Edits to a nanobody designed against an anti-sigma B factor antagonist

The nanobody covers a largely helical surface on the anti-sigma B factor antagonist of Solidesulfovibrio carbinolicus. Two stretches of the target chain form most of this site, one bearing serines, leucines and arginines, the other valines, a threonine and a phenylalanine. All structures and outcomes described here are computed predictions, and none comes from an experiment.

Target sequence: MNNTNTAVTIALTGDITHANSSQWHERLLAALHDVKGLVVDAADLRMLSSAGLRMLLLLHRTAASRGQLLALASLPAAARDVMSVTGFLQHFAVYDNVEEAQKVLQAQP

Starting nanobody sequence: QVQLQESGGGLVQAGGSLRLSCAASGSISSNSIMTWYRQAPGKQREWVATMVEDLFIFYASSVEGRFTLSRDNAKNTVYLQMNSLKPEDTAVYYCNLFAGGTSYWGQGTQVTVSS

Computed backbone of the complex, before any changes:
Amino acid sequence: MNNTNTAVTIALTGDITHANSSQWHERLLAALHDVKGLVVDAADLRMLSSAGLRMLLLLHRTAASRGQLLALASLPAAARDVMSVTGFLQHFAVYDNVEEAQKVLQAQP
Amino acid sequence: QVQLQESGGGLVQAGGSLRLSCAASGSISSNSIMTWYRQAPGKQREWVATMVEDLFIFYASSVEGRFTLSRDNAKNTVYLQMNSLKPEDTAVYYCNLFAGGTSYWGQGTQVTVSS
């Protein structure tokens, strides 16, 4: 039924704002369907608003409730700084790049 | 423009309690995130607790069980109730508001816990 051996990667790009965070949330939730886990590739993320941070926490809660793995990769300095200031970083699996994140997620049973 | 004012700091004996307030003036957008930090002399600023609207509240392990965040939306104010205070809690406490894409800081309030 589920493809439990697949960890997919989705790019989170541009400015994540109040206006677009619901669309991003829906897209990322859809990517979690029938997969082992999700790597969010943040290499081209420019700005992460408070609405974007809230969305990522909601996504994390959903993934955890379904036993799915969630990782963030390639966080730019600006996004990493705001996640650090708000105390969010400690709640996420964070990796320097997508390849490392995928390796770790796929190695999970 | 948002301005933040911390209050409620002071001198208290170990084992005592204080309640800090962070009052916001001006227009605050939805999806706000309120965070408390503290900084002791000669040390780096330390994260204490974060409130994401009414959805999530997180505490640093050093304060969990002793500190409690709450809010009064009518007053645009977040409170940090600090119980069972220890000398190690001595610091200047700062609130931060992250709303939209902008971070606002208060000027800080001094908490001193005597042994």
């Amino acid at each position: 039924m589920n493809n439990t051996n697949t960890a997919v990667t989705i790019a989170l790009t541009g400015d994540i704002t109040h206006a677009n965070s619901s669309q991003w949330h829906e897209r990322l939730l859809a990517a979690l369907h029938d997969v082992k886990g999700l790597v969010v590739d943040a290499a081209d993320l420019r700005m992460l608003s408070s609405a974007g941070l809230r969305m990522l926490l909601l996504l994390h809660r959903t993934a955890a409730s379904r036993g799915q793995l969630l990782a963030l990769a390639s966080l730019p300095a600006a996004a990493r700084d705001v996640m650090s200031v708000t105390g969010f970083l400690q709640h996420f699996a964070v990796y320097d790049n997508v390849e490392e994140a995928q390796k770790v997620l796929q190695a999970q049973p | 423009q948002v301005q933040l004012q911390e209050s409620g700091g002071g001198l208290v004996q170990a084992g005592g309690s204080l309640r800090l307030s962070c009052a916001a003036s001006g227009s605050i957008s939805s999806n706000s995130i309120m965070t408390w930090y503290r900084q002791a002399p000669g040390k780096q600023r330390e994260w204490v607790a974060t409130m994401v609207e009414d959805l999530f509240i997180f505490y640093a392990s050093s304060v969990e069980g002793r500190f409690t965040l709450s809010r009064d939306n009518a007053k645009n104010t977040v409170y940090l109730q600090m119980n069972s205070l220890k000398p190690e809690d001595t610091a200047v406490y700062y609130c931060n508001l992250f709303a939209g894409g902008t971070s606002y800081w208060g000027q800080g309030t001094q908490v001193t816990v005597s042994s």

Residues are numbered sequentially along each chain, without an antibody numbering scheme. All edits are in the nanobody, and each mutant is compared with the parent sequence, meaning the best design up to that point. Edits are carried forward only where stated.

The first mutant combines N31R in CDR1 with V52D in CDR2. N31 hydrogen-bonds to target H18 and S50 and touches A51, while V52 rests against target R54 and F88. Predicted affinity falls sharply. The mutant cannot be placed reliably on the target, so its contacts are unknown. A bulky arginine or a charge beside the target phenylalanine could each be disruptive.

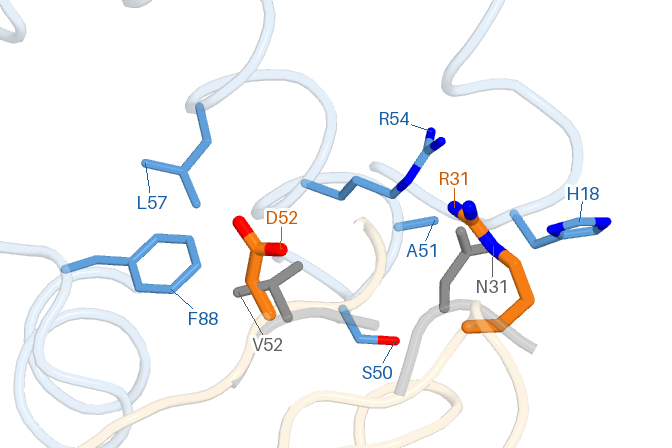
N31R and V52D, overlaid on the parent pose, with old side chains gray, new ones orange and target residues, including H18, S50, R54 and F88, blue. In every panel, a dashed line is a polar contact in that particular model; the text follows the consensus of the predictions, so the two can differ.

E53D in CDR2 is paired with S103F in CDR3. E53 forms a salt bridge with target R54, and S103 has no lasting contact. The pair is predicted to strengthen binding, and both edits enter the parent sequence. D53 keeps the salt bridge and F103 lies against target V82, V85 and T86, although binder L55 loses its packing with R54. Covering this mostly nonpolar patch is a plausible source of the gain, but neither edit is tested alone.

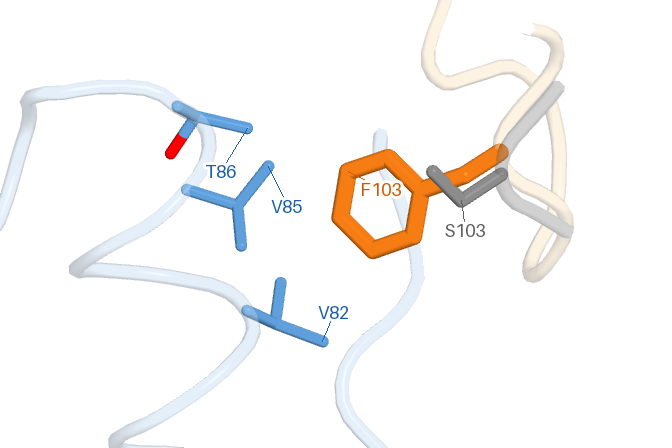
S103F with target V82, V85 and T86.

N31D puts an acid in place of the CDR1 amide, which in this parent touches target A51 and R54 and has a backbone hydrogen bond with S50. Predicted affinity falls. D31 keeps only the hydrogen bond. Elsewhere, binder G100 loses its backbone-to-backbone bond with target S50, and binder L55 gains a backbone bond to target R61. The charge seems to unsettle the local fit despite the nearby arginine.

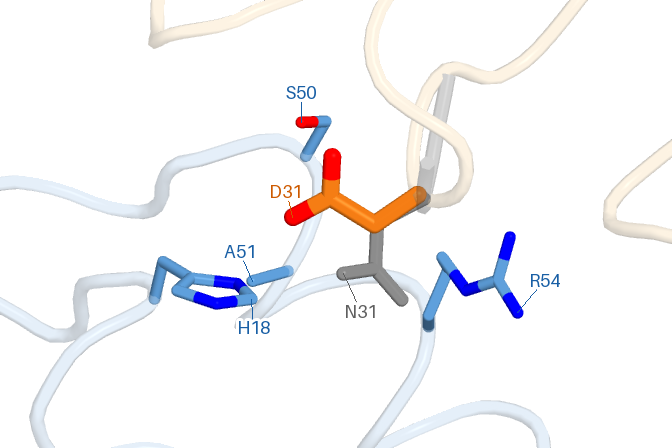
N31D with target H18, S50, A51 and R54.

The next mutant carries the reversion D53E and, in CDR3, G100L. D53 pairs with target R54, and the G100 backbone hydrogen-bonds to target S50, including to its backbone. These edits are predicted to weaken binding. E53 keeps the salt bridge and packs against R54, and binder V52 and L55 gain contacts, but L100 loses the backbone-to-backbone bond. A poorer approach to S50 may outweigh the added packing, though either edit could contribute.

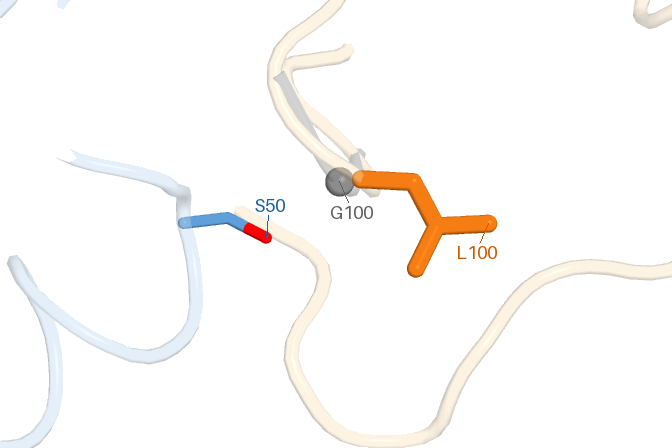
G100L with target S50.

V52H and G100I enlarge both the valine lying against target R54 and F88 and the glycine bonded to target S50. Predicted affinity falls steeply. H52 retains the packing and adds a hydrogen bond to the S50 backbone, whereas I100 makes no persistent contact and binder N31 leaves target A51. Branched isoleucine may distort CDR3, but a cost from the histidine cannot be excluded.

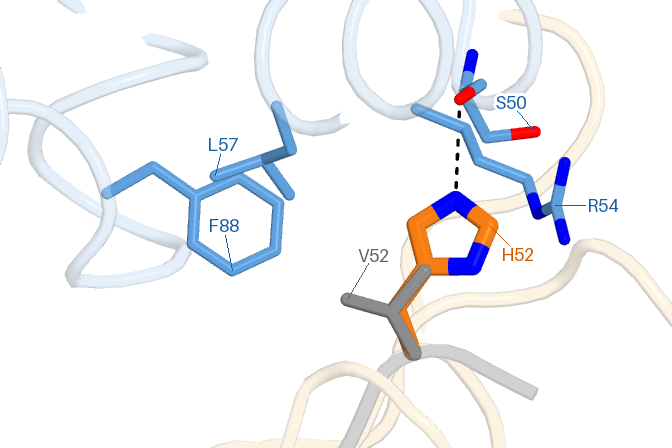
V52H with target S50, R54, L57 and F88.

I33V and V52A shorten two aliphatic side chains. I33, in CDR1, touches target S50, L53, T86 and F88, and V52 touches target R54 and F88. The mutant is predicted to weaken binding. V33 reaches only T86 and F88, and A52 only R54. The smaller residues probably leave the middle of the interface underfilled.

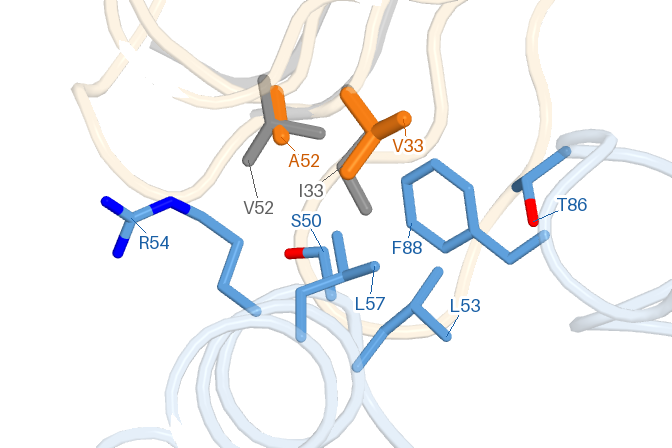
I33V and V52A with target S50, L53, R54, T86 and F88.

G100A and F103M both lie in CDR3, where G100 bonds to target S50 and F103 covers target V82, V85 and T86. Here predicted affinity falls. A100 only grazes S50, and M103 keeps the valines but loses T86. Both the missing hydrogen bonds and the exchange of a broad ring for a flexible chain may matter.

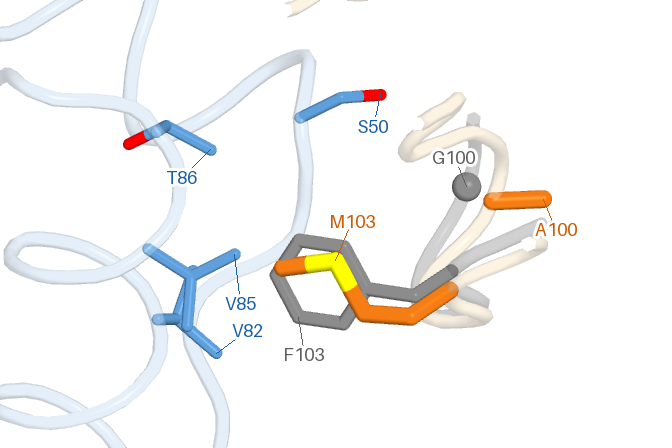
G100A and F103M with target S50, V82, V85 and T86.

F58L replaces a CDR2 ring that contacts target L57, F88 and H91 in the parent. This edit is predicted to weaken binding. The new leucine touches only F88. Binder S30, I33 and V52 gain contacts with target R54, while I33 loses target T86. Leucine is hydrophobic too, but apparently cannot span the surface that phenylalanine covers.

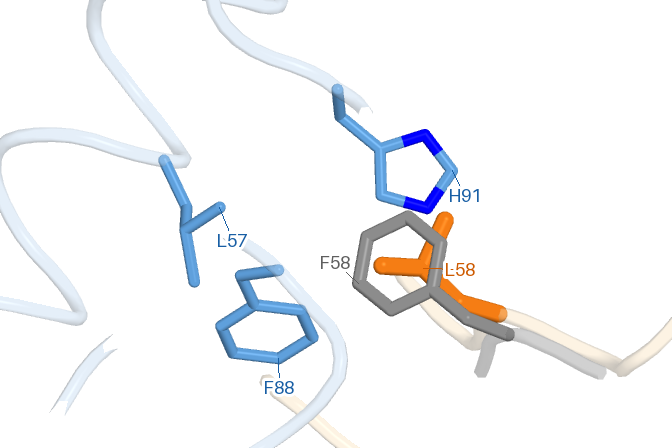
F58L with target L57, F88 and H91.

F56T is combined with G100Q. F56, in CDR2, lies across target L57, L58 and R61, and G100 bonds to target S50. The result is a large fall in predicted affinity. T56 touches L58 and R61 and hydrogen-bonds to the latter, but loses L57, while Q100 lacks the backbone-to-backbone bond. Contacts also shift at binder I33, Y37 and W47. Reduced leucine coverage and a looser CDR3 may both contribute.

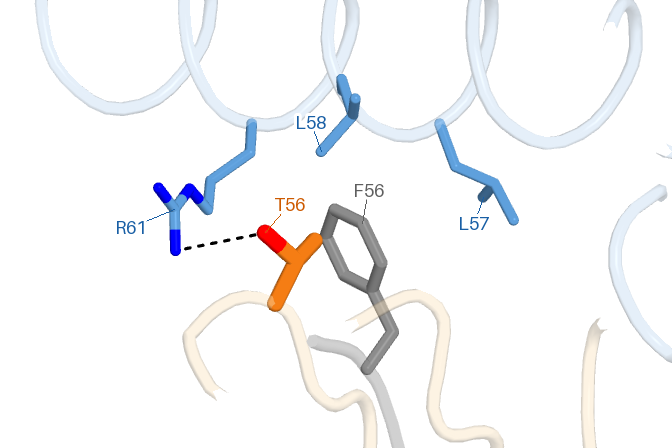
F56T with target L57, L58 and R61.

D53S exchanges the acid that pairs with target R54 for a small neutral residue. Predicted affinity falls. S53 scarcely reaches the arginine, and a new contact between binder V52 and target L57 does not appear to make up for the salt bridge.

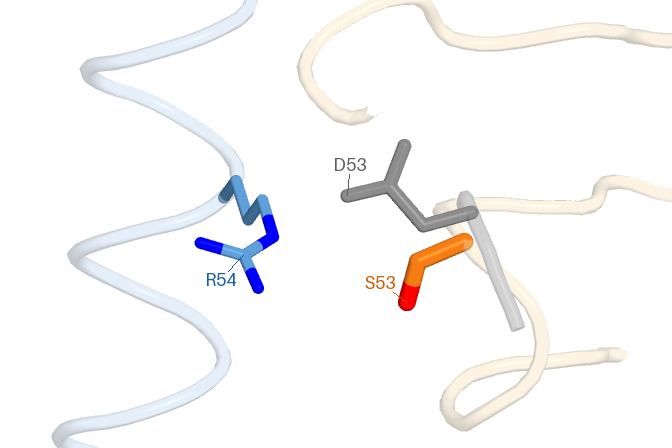
D53S with target R54.

Another mutant joins D53S to F56S, changing both the partner of target R54 and the ring over target L57, L58 and R61. Together they are predicted to weaken binding greatly. S53 again makes only marginal contact, and S56 hydrogen-bonds to R61 without the former packing. Since the loss exceeds that from D53S alone, removing the ring probably carries its own cost.

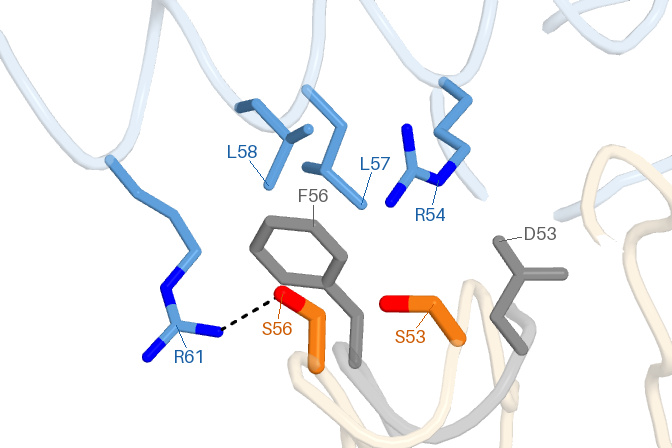
F56S and D53S with target R54, L57, L58 and R61.

G100F, made alone, adds an aromatic side chain where the CDR3 backbone bonds to target S50. Predicted affinity falls with this edit. F100 has no stable contact with the target. Glycine's small size or conformational freedom probably helps the loop approach the serine.

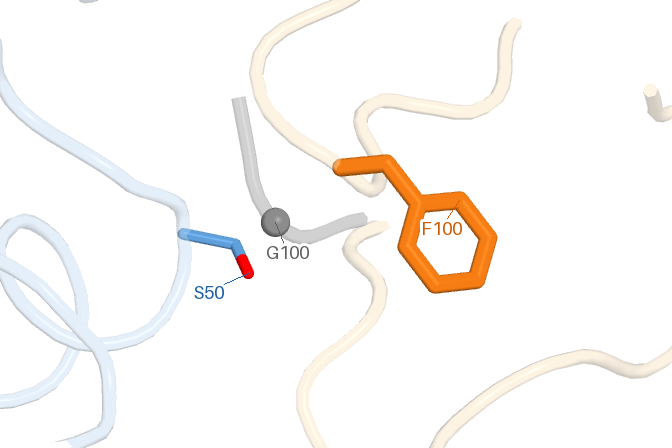
G100F with target S50.

T35R in CDR1 accompanies F103Y. T35 lightly brushes target V85 and T86, and F103 packs against those residues and V82. The combination is predicted to weaken binding severely. No dependable bound arrangement emerges, so contacts cannot explain the result. A long charged side chain, an added hydroxyl or both may be ill suited to this mostly nonpolar patch.

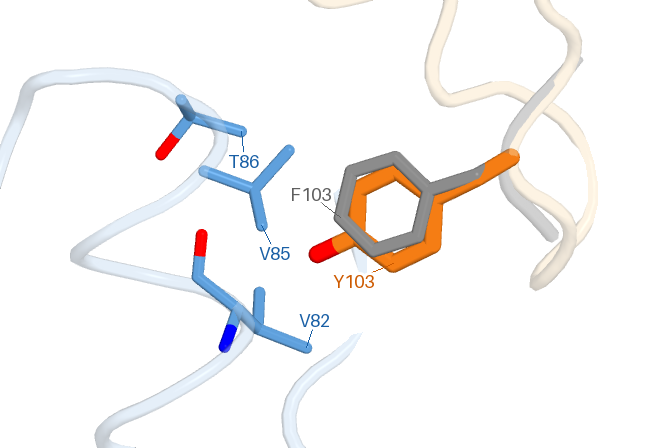
F103Y, overlaid on the parent pose, with target V82, V85 and T86.

G100D places an acid at the glycine that bonds to target S50. It is predicted to weaken binding. D100 retains a hydrogen bond from its backbone but loses the one linking the two backbones, suggesting that a polar side chain can also disturb this close approach.

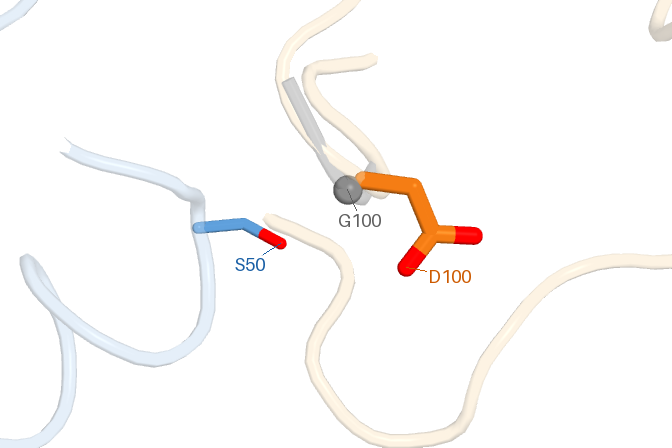
G100D with target S50.

F56D substitutes an acid for the ring on target L57, L58 and R61. Predicted affinity falls markedly. D56 touches R61 and forms a salt bridge with it, but both leucine contacts disappear, and binder I33 loses target T86 and F88. Binder V52 picks up target L57. Hydrophobic coverage seems to be worth more here than charge pairing.

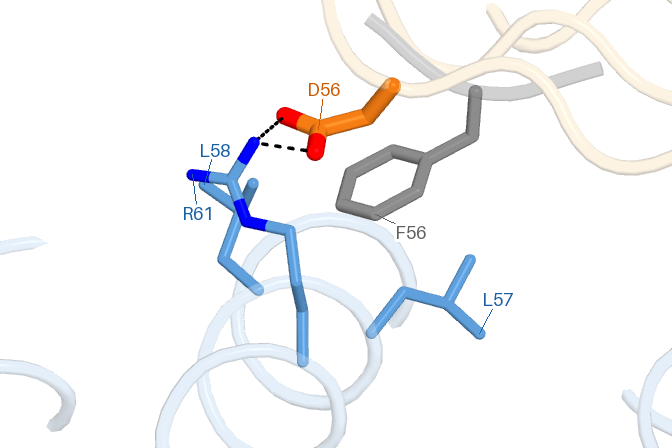
F56D with target L57, L58 and R61.

D53N turns the salt-bridge partner of target R54 into an amide of similar size. This is predicted to weaken binding substantially. N53 hardly meets R54, while binder L55 gains a backbone hydrogen bond to target R61. As with serine, the lost charge is the likely cause, although the contacts do not explain why asparagine fares worse.

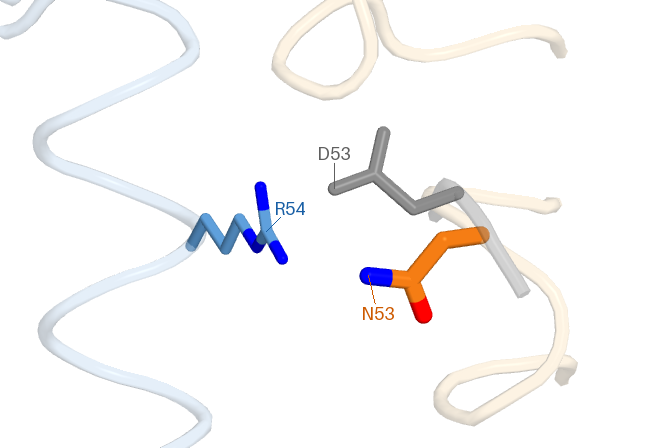
D53N with target R54.

F98T and G100S alter CDR3, where F98 contacts target S49, S50, L53, V82 and T86 and G100 bonds to S50. Predicted affinity falls. T98 keeps only V82 and T86, and S100 has no sustained contact. Binder N31, I33 and F103 lose some packing as T35, V52 and F56 gain some. The pair probably loosens the hold on the target around S50, with neither edit's share resolved.

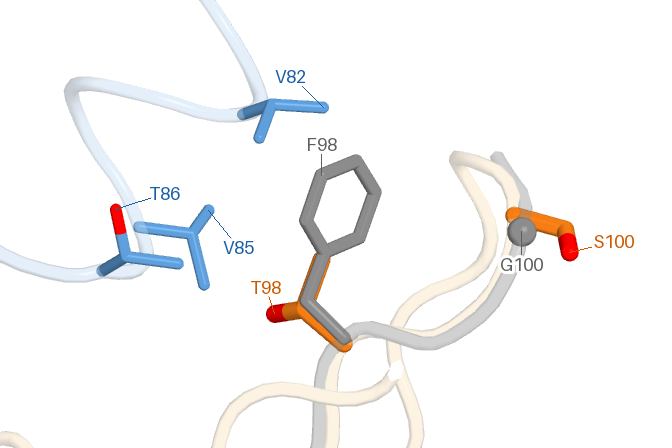
F98T and G100S with target V82, V85 and T86, the parent overlaid on the mutant pose.

G101A adds a methyl group to a CDR3 glycine that has no consistent target contact. Predicted affinity rises, and the edit joins the parent sequence. A101 packs against M47 in a target loop. The likely benefit is an added nonpolar contact that leaves the others intact, and alanine may also make CDR3 less flexible.

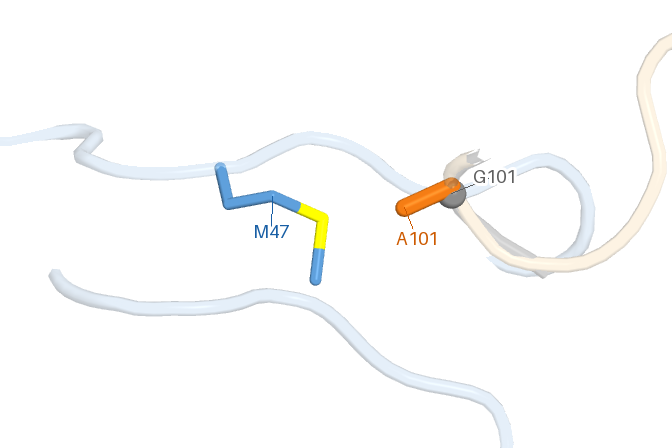
G101A with target M47.

L55E and G100E introduce acids in CDR2 and CDR3. L55 only skims target R54, L58 and R61, while G100 bonds to target S50. The pair is predicted to weaken binding. E55 just brushes R61 and forms no salt bridge, and E100 preserves the backbone bonds to S50. The contacts therefore offer no clear explanation, though unpaired charges or loop strain might be responsible.

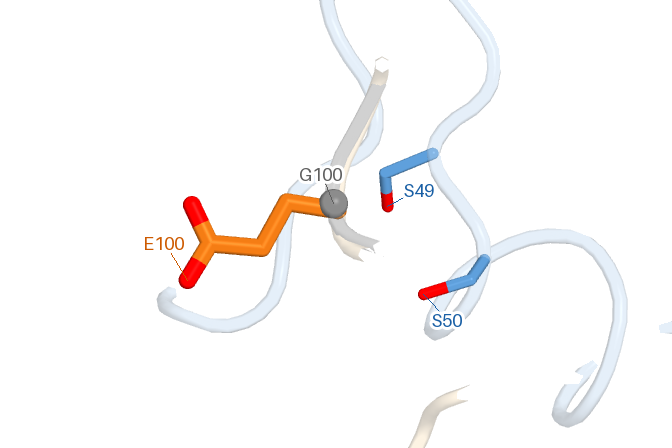
G100E with target S49 and S50.

The best design overall carries E53D, S103F and G101A. Its predicted affinity is far higher than that of the starting nanobody, and its interface is modelled with moderate confidence.

Final nanobody sequence: QVQLQESGGGLVQAGGSLRLSCAASGSISSNSIMTWYRQAPGKQREWVATMVDDLFIFYASSVEGRFTLSRDNAKNTVYLQMNSLKPEDTAVYYCNLFAGATFYWGQGTQVTVSS

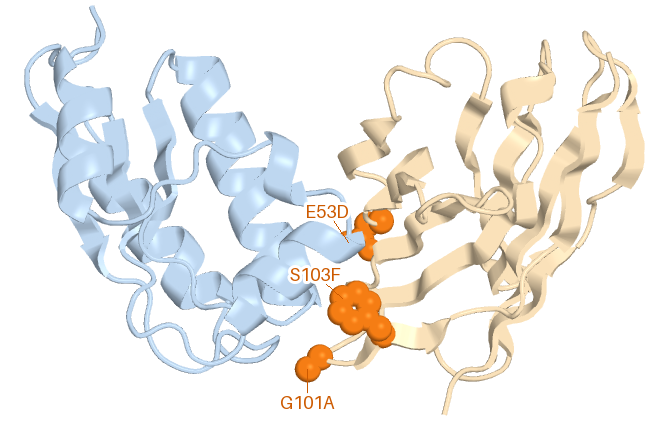
The final complex, with the target pale blue, the nanobody pale orange and the side chains changed by E53D, S103F and G101A as orange spheres.

Against this target, the predictions favor broad hydrophobic coverage supported by well-placed polar contacts. In the binder, phenylalanines at 56 and 58 cover the region around target L57. I33, V52 and F98 fill the middle of the site, and F103 covers target V82, V85 and T86, although the evidence for these four comes from paired edits. Alanine at binder position 101 adds contact with target M47. Framework residues Y37, W47 and W105, along with T50 in CDR2, meet the target between S84 and Q90 but remain untested.

For the polar contacts, the predictions favor an acid at binder position 53 facing target R54, asparagine at 31, and glycine at 100 with its backbone against target S50. Every mutant that replaces this glycine has lower predicted affinity, even when the hydrogen bonds survive. The predictions also argue against neutralizing position 53, putting a charge at 31, shrinking the packed hydrophobic side chains, or trading the ring at 56 for a hydrogen bond or salt bridge to target R61.